Q: The target is an HNH domain-containing protein from Archaea.

Target sequence: MAEFPEEVVKKAFGAADFRCECLLVEHGHGYNSMCMRVLDWNKRGQSFKAPDGEKGWDAHFIVSPENGGKTTQENCEILCWDCYCKKNKK

Starting minibinder sequence: NYEEKVKEKIKNFLKRNLSTLSQYKGLSVHVLELKFPKAGSGVVADVLIKLIYQKDGEIITRLREAQFTREQLEEILAQ

The predicted pose of the binder on its target:
Amino acid sequence: MAEFPEEVVKKAFGAADFRCECLLVEHGHGYNSMCMRVLDWNKRGQSFKAPDGEKGWDAHFIVSPENGGKTTQENCEILCWDCYCKKNKK
Amino acid sequence: NYEEKVKEKIKNFLKRNLSTLSQYKGLSVHVLELKFPKAGSGVVADVLIKLIYQKDGEIITRLREAQFTREQLEEILAQ
């Protein structure tokens, strides 16, 4: 079971400047295809339905562990809950 | 070839658009992989990219995934 170390996630969250990093046009991000939703560190794993759930987020593997992805800061994408769920739906 | 030309245009587009954000100081963009999906979705190009930028005095490297519709890709290639 592959997980990002918390220290790695903290670094990625800072590198993302506390915002969703999604660039997928399918998620409807408007003009420049950038989500940029502001996130709250303390709301990791929170769904849209929780209080202030719009600031909920989680860490996502850009390269999956199954494809050799490592638990490194560069491979740790920070996604708002909406984008996280959309990327992890199959 | 065509794929390399498309990668260059996508790189330039992403660099221009992402560089409008202050967090991406000194941004360079590298397209690592380009795929043209076959499915009937509206997406006609998928890219794996590497971003290199400076934030808070540190050099940061990040992997990203981006997608483009036919309309977006046509606009990118026209630039």
């Amino acid at each position: 079971m592959a997980e990002f170390p918390e220290e790695v996630v903290k670094k990625a969250f800072g590198a993302a400047d506390f915002r969703c990093e999604c660039l997928l046009v399918e998620h409807g991000h408007g003009y420049n295809s950038m989500c940029m939703r502001v996130l709250d560190w303390n709301k990791r794993g929170q769904s849209f339905k929780a209080p202030d759930g719009e600031k909920g987020w989680d860490a996502h593997f850009i390269v999956s562990p199954e494809n050799g992805g490592k638990t490194t800061q560069e491979n740790c994408e920070i996604l708002c809950w909406d984008c996280y769920c959309k990327k992890n739906k199959k | 070839n065509y794929e390399e030309k498309v990668k260059e245009k996508i790189k330039n587009f992403l660099k221009r658009n992402l560089s409008t954000l202050s967090q991406y100081k000194g941004l360079s963009v590298h397209v690592l992989e380009l795929k043209f999906p076959k499915a009937g979705s509206g997406v006609v190009a998928d890219v794996l990219i590497k971003l290199i930028y400076q934030k808070d005095g540190e050099i940061i490297t990040r992997l990203r995934e981006a997608q483009f519709t036919r309309e977006q890709l046509e606009e990118i290639l026209a630039q």

A: All structures and outcomes here are computed predictions, not experimental measurements.

Q: Is the binder worse after K55V/T61P/T69S than at the start?

A: No, it is predicted to bind better, and becomes the working design. V55 still rests against target A15 but gives up lysine's salt bridge to target D17 and hydrogen bond to target G14. P61 adds a backbone hydrogen bond to target Q73, while S69 only grazes target V25. Binder K50 and E58 gain salt bridges to target E74 and K11, respectively, which may outweigh the losses, though no single edit can be credited.

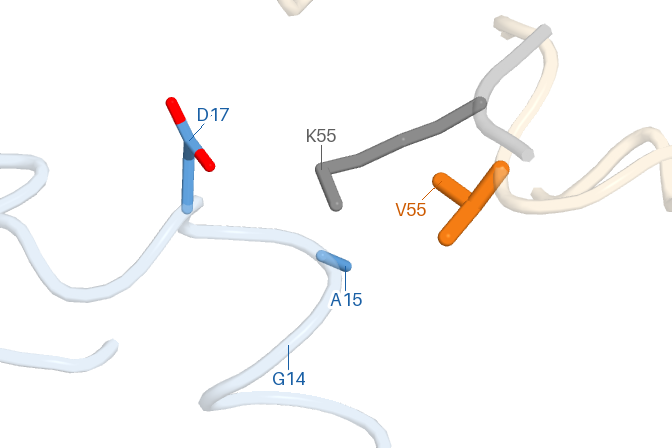
K55V, with the old side chain gray, the new one orange, and target G14, A15 and D17 blue. Here and below, any dashes link polar atoms that lie close in one sampled model; the discussion ignores those that don't recur across predictions.

Q: Is the effect of L18W/L48Y/Y53P/Q67N on affinity positive, negative or null?

A: Strongly negative in the prediction, with no reliable placement on the target. Binder Y53 had hydrogen-bonded to the backbone of target A15, and binder Q67 to target E26. Proline may disrupt the second strand, and the larger rings at 18 and 48 may crowd the interface's fringe.

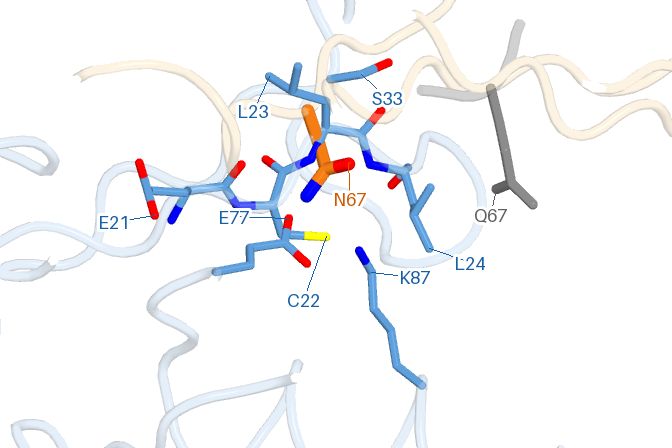
Q67N, overlaid on the earlier design's pose, with target residues including L23, L24 and S33.

Q: What does F13A do to binding?

A: Helps, by prediction, so it is kept. F13, in the binder's first helix, had no steady contact. Now A13 and its neighbours L14 and N17 all meet target Y31, suggesting that removing the binder's ring makes room for the target's.

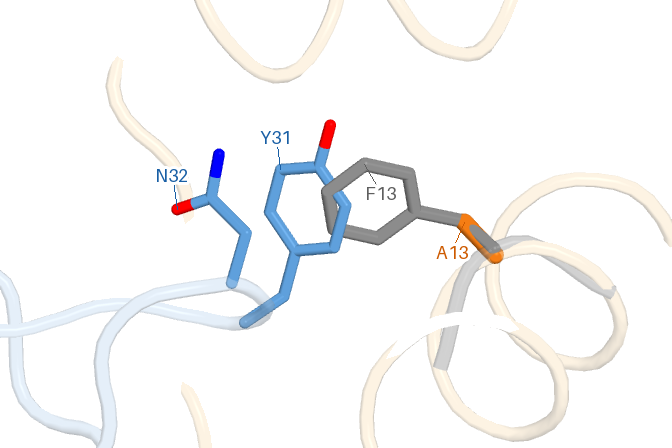
F13A beside target Y31 and N32.

Q: Does I60Q/L63N/I76H bind more tightly or more loosely than the working design?

A: Far more loosely, as modelled. Q60 gains a hydrogen bond to target Q73, but N63 loses leucine's contact with target N75, and both position 76 and the first helix let go of target Y31. Polar replacements may be poor partners for target I62 and Y31.

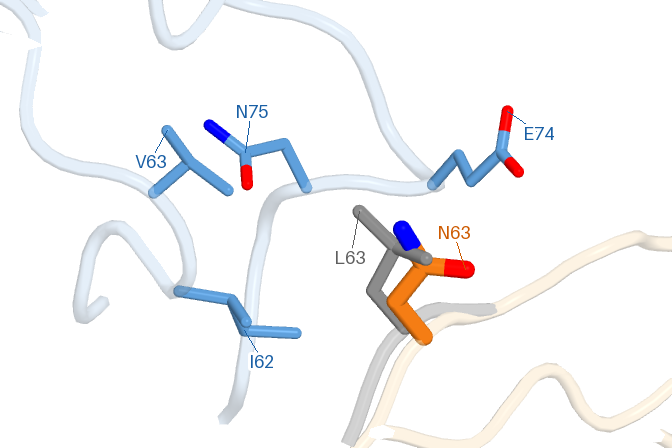
L63N among target I62, V63, E74 and N75.

Q: Would K50R bind better or worse than the working design?

A: Neither; predicted binding is about the same, so K50 stays. Either side chain reaches from the second strand to form a salt bridge with target E74, so the two positive residues seem interchangeable here.

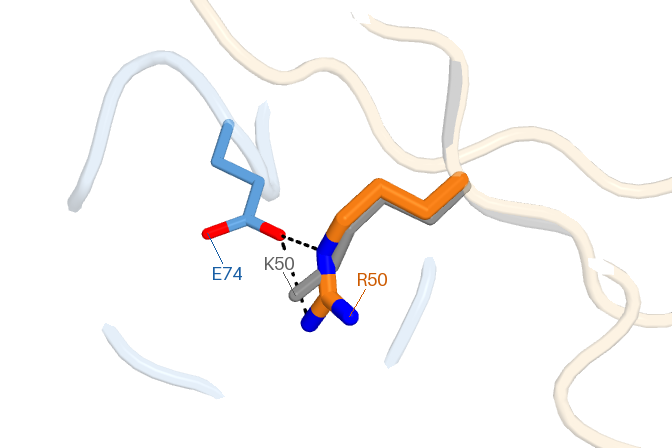
K50R beside target E74.

Q: Is the binder worse after S41Q/E58K/R62M?

A: Yes, it is predicted to be far worse. In the binder's third strand, R62 lay against target A12 and A15, formed a salt bridge with target E21, and hydrogen-bonded to target Q73 and C76. Methionine cannot replace that polar network. K58 also loses the salt bridge to target K11, and loop residue 41 remains peripheral, so the blame may be shared.

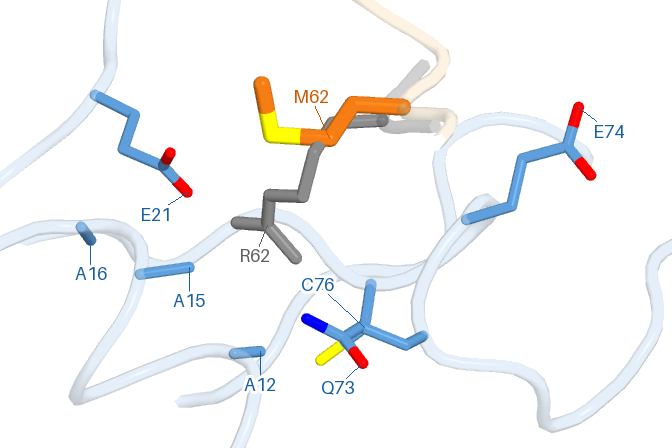
R62M with target residues including E21, Q73 and C76.

Q: Is the effect of F68Y positive, negative or null?

A: Negative, as computed. Binder F68, in the third strand, sat against target Y31. Tyrosine loses that contact, and the first helix loses its hold on the same ring. The added hydroxyl may fit poorly in this largely nonpolar cluster.

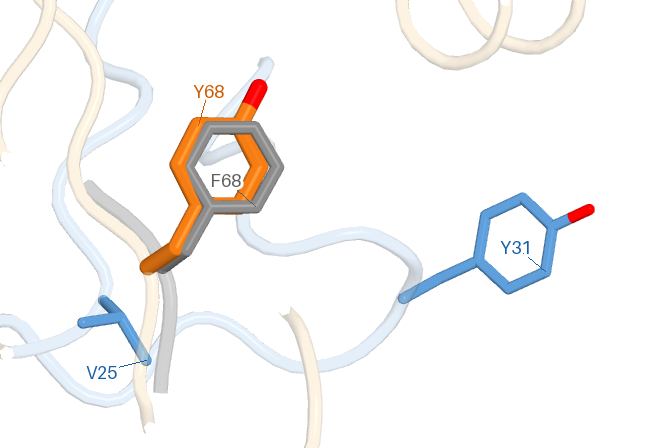
F68Y near target V25 and Y31.

Q: What is the effect of R62N/L63Y/Q67I, briefly?

A: Very negative in the prediction, leaving no dependable bound arrangement. Asparagine probably cannot span binder R62's network, tyrosine may crowd target I62, and isoleucine cannot make glutamine's side-chain hydrogen bonds around target E26.

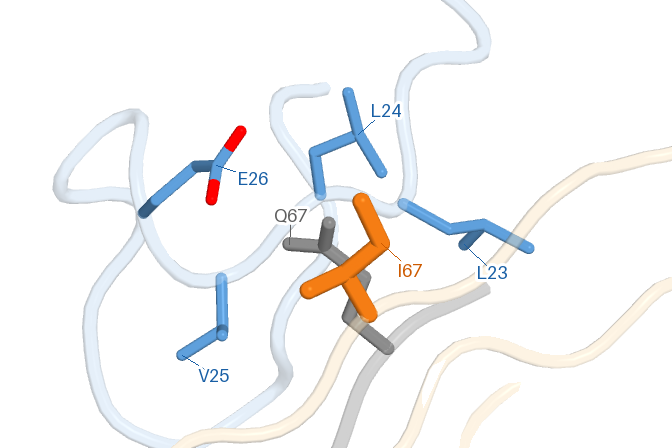
Q67I with target L23, L24, V25 and E26.

Q: Does D46R/V47T/K50R/Q67S bind more tightly or more loosely?

A: More tightly, by prediction, and all four edits join the working design. On the second strand, D46 had no steady contact, whereas R46 forms a salt bridge with target E26. The smaller S67 keeps the backbone pairing with target L23 and hydrogen bonds to target V25 and E26. The first helix leaves target Y31, while binder L18 settles against target M34. Since T47 makes no steady contact and K50R alone was neutral, the new charge pair is a plausible cause, though it is not isolated.

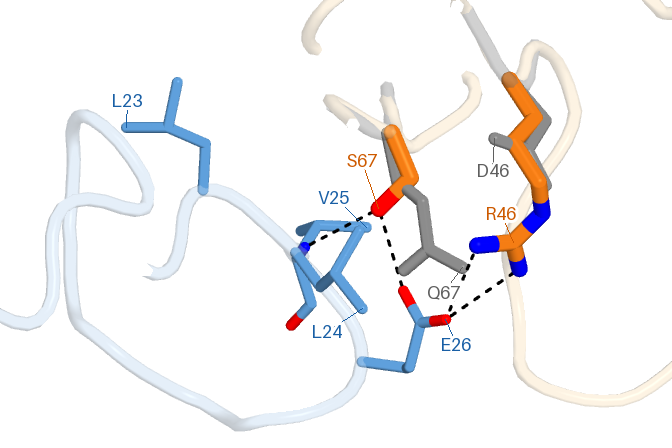
Q67S and D46R with target L23, L24, V25 and E26.

Q: Would V43H/L63N/R64K/A66G bind better or worse?

A: Far worse is the prediction, and its position on the target is uncertain. Binder V43 had touched target E26, and binder L63 target I62. Binder R64 and A66 both met target L23, with R64 also pairing with target E21. Lysine keeps the charge but offers fewer hydrogen bonds, and glycine may loosen the third strand.

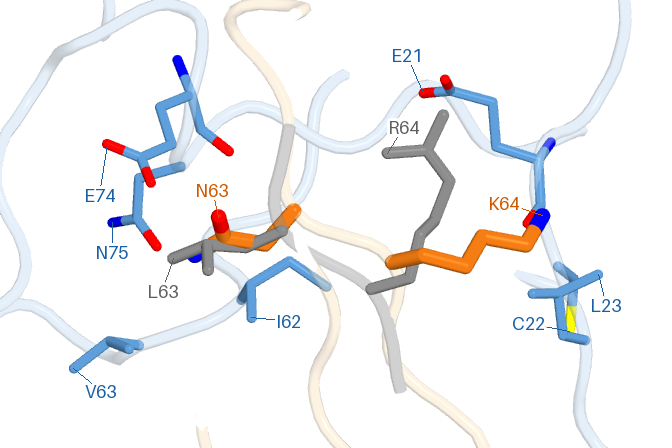
R64K and L63N, overlaid on the earlier design's pose, with target residues including E21, L23, I62 and E74.

Q: Is the binder worse after L18I/R62M/F68I/Q72V?

A: Yes, much worse as modelled, with no trustworthy complex. Methionine lacks binder R62's charge, and valine cannot reproduce the side-chain hydrogen bond from binder Q72 to target S33. The isoleucines may also disturb packing near target M34 and V25.

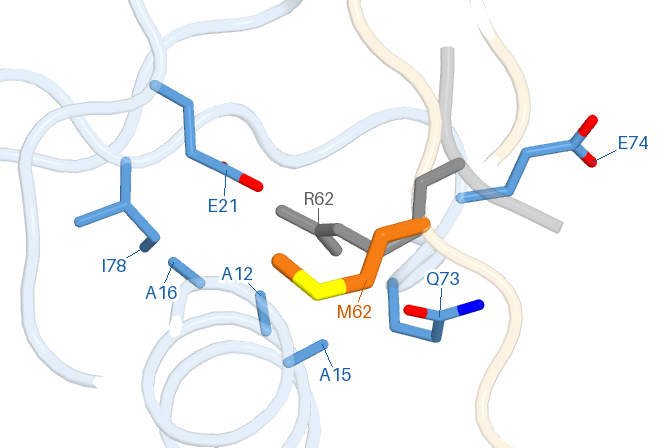
R62M, overlaid on the earlier design's pose, with target residues including A15, E21 and Q73.

Q: Is the effect of R50F/Y53L/R64Q/A66P positive, negative or null?

A: Strongly negative by computation, and no clear binding mode emerges. The edits remove the charges that paired with target E74 and E21, along with the tyrosine that bonded to target A15. Proline may also distort the third strand beside target L23.

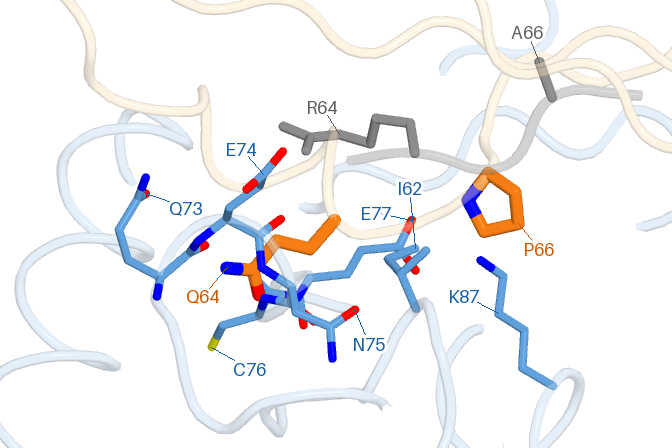
R64Q and A66P, overlaid on the earlier design's pose, with target residues including E74, E77 and K87.

Q: What does L48K/P61S/S67Q/Q72E do to binding?

A: Weakens it, as predicted. S61 trades the backbone hydrogen bond to target Q73 for a bond to target E74, and E72 loses the bond to target S33. K48 stays marginal, and Q67 resumes its earlier contacts. The first helix regains target Y31 as binder L18 leaves target M34, so touching that tyrosine seems no guarantee of improvement.

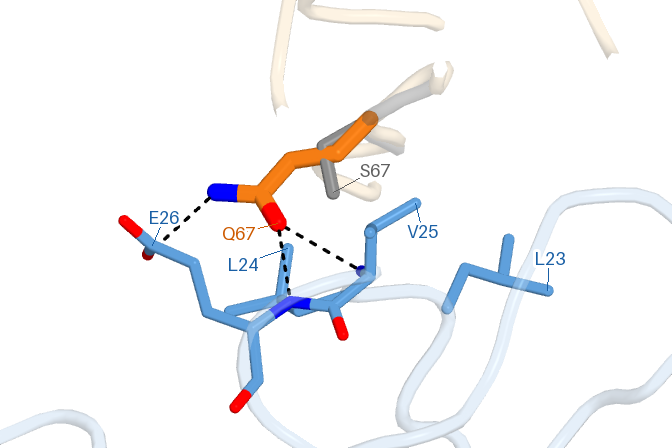
S67Q with target L23, L24, V25 and E26.

Q: Does K35E bind more tightly or more loosely?

A: Neither; it is expected to bind about as well, and is not kept. This first-strand position has no steady target contact with either charge, which probably explains the tolerance.

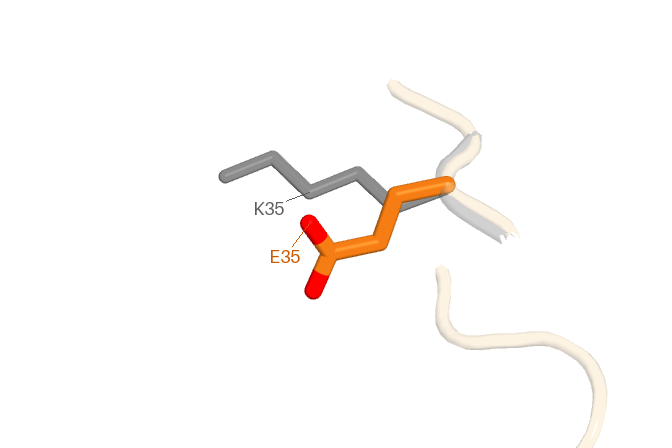
K35E, with no target residue near enough to draw.

Q: Would L18M/Y53F/L63K bind better or worse?

A: Much worse in the prediction, without a reliable docked position. Phenylalanine lacks binder Y53's hydroxyl for bonding to target A15, and lysine puts a charge where leucine met the nonpolar target I62. Either could hurt, as could the change opposite target M34.

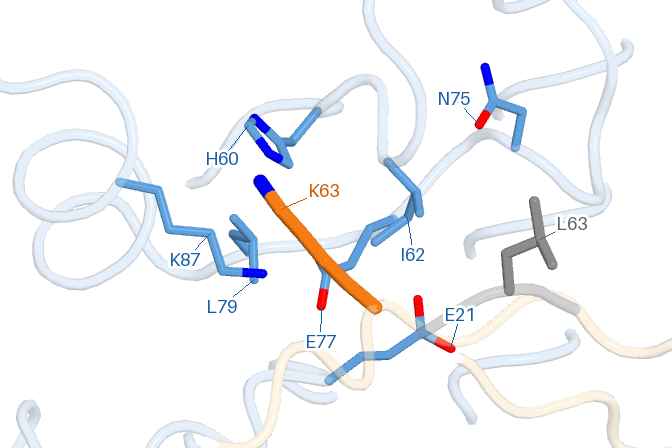
L63K, overlaid on the earlier design's pose, with target residues including I62, N75 and E77.

Q: Is the binder worse after P61A?

A: No, modelled binding is about the same, and P61 stays. Alanine still lies against target E74 but drops the backbone hydrogen bond to target Q73, which binder R62 now leans on. Neither that bond nor the proline ring appears essential.

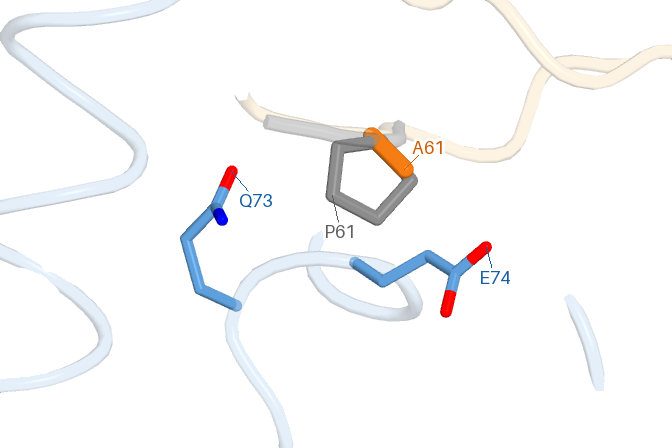
P61A beside target Q73 and E74.

Q: Is the effect of N17H/Y53L/S67W positive, negative or null?

A: Sharply negative as computed, with the complex left unresolved. Tryptophan may be too bulky where binder S67 followed the target backbone from L23 to E26. Leucine cannot make tyrosine's bond to target A15, and histidine may alter the first helix's fit against target N32.

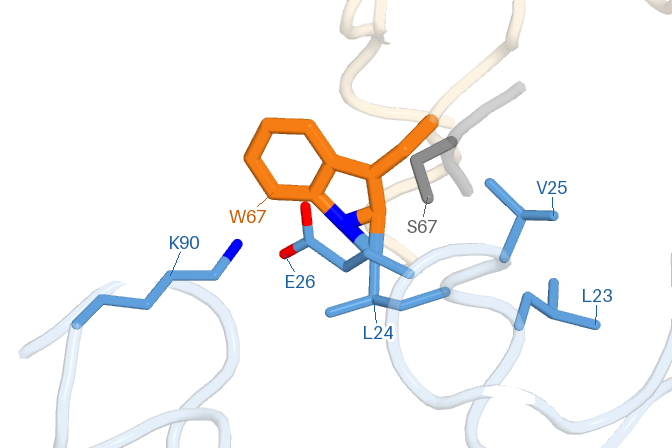
S67W with target L23, L24, V25, E26 and K90.

Q: Briefly, what is the effect of I60G/R62K/S69A?

A: Very negative, by prediction. K62 merely rests against target Q73, losing arginine's salt bridge and hydrogen bonds, so charge alone seems insufficient. G60 gives up its light contacts and may loosen the strand, where binder E58 loses its pairing with target K11. A69's closer contact with target V25 does not compensate.

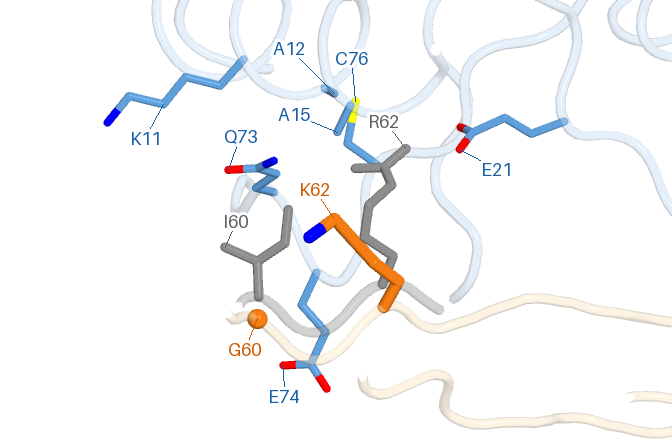
R62K and I60G with target residues including K11, E21, Q73 and C76.

Q: Does V43Y/L48Y/R62Q/S69V bind more tightly or more loosely?

A: Far more loosely, as modelled, with no convincing placement. Glutamine lacks the charge and reach with which binder R62 linked target E21, Q73 and C76. The other edits add bulk near target E26, I62 and V25, but their share is unclear.

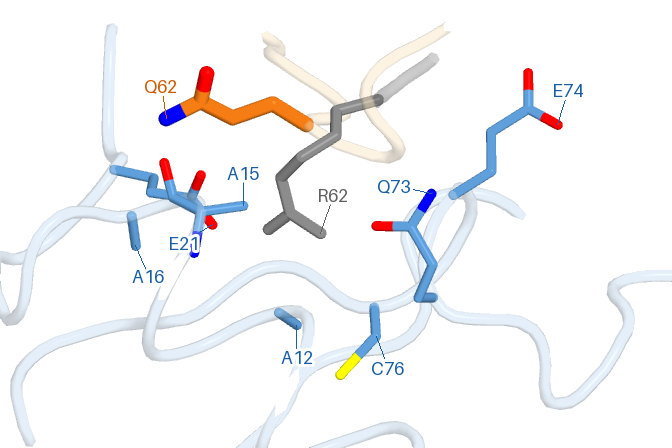
R62Q, overlaid on the earlier design's pose, with target residues including E21, Q73 and C76.

Q: Which design is best overall?

A: The one carrying F13A/D46R/V47T/K50R/K55V/T61P/Q67S/T69S. It is predicted to bind far better than the start, with a confidently modelled interface.

Final sequence: NYEEKVKEKIKNALKRNLSTLSQYKGLSVHVLELKFPKAGSGVVARTLIRLIYQVDGEIIPRLREASFSREQLEEILAQ

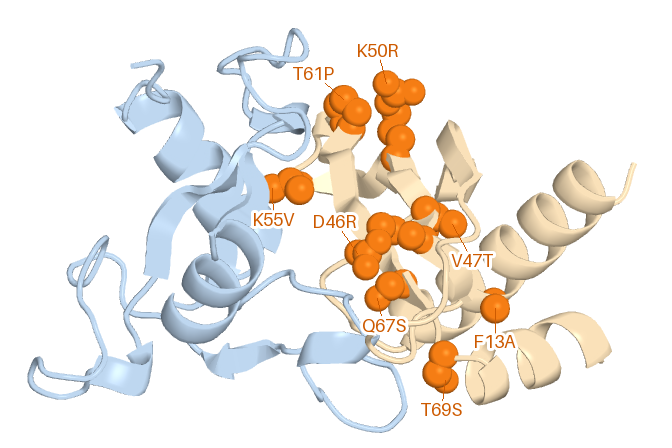
The whole final complex, with the target pale blue, the binder pale orange, and side chains that differ from the start as orange spheres.

Q: What does this target want from a binder?

A: The predictions favor an interface built on the binder's third strand, whose positions 63 and 67 pair with the backbone of target E74 and L23. Along it, they favor arginine at 62 for target E21, Q73 and C76, leucine at 63 against target I62, arginine at 64 for target E21, alanine at 66 against target L23, and a modest polar residue such as serine at 67. Nearby, binder Y53 bonds to the backbone of target A15. These preferences are inferred from combined edits.

Around that core, the predictions favor complementary charges, with binder R46, R50 and E58 facing target E26, E74 and K11, respectively. Binder L18 and L21 cover target M34, and binder Q72 bonds to target S33. Single edits favor alanine over phenylalanine at 13 and phenylalanine over tyrosine at 68, while K35E, K50R and P61A matter little.

They argue against replacing binder R62, even with lysine, removing the hydroxyl at 53, putting polar or aromatic residues at 63, or placing glycine or proline at 66.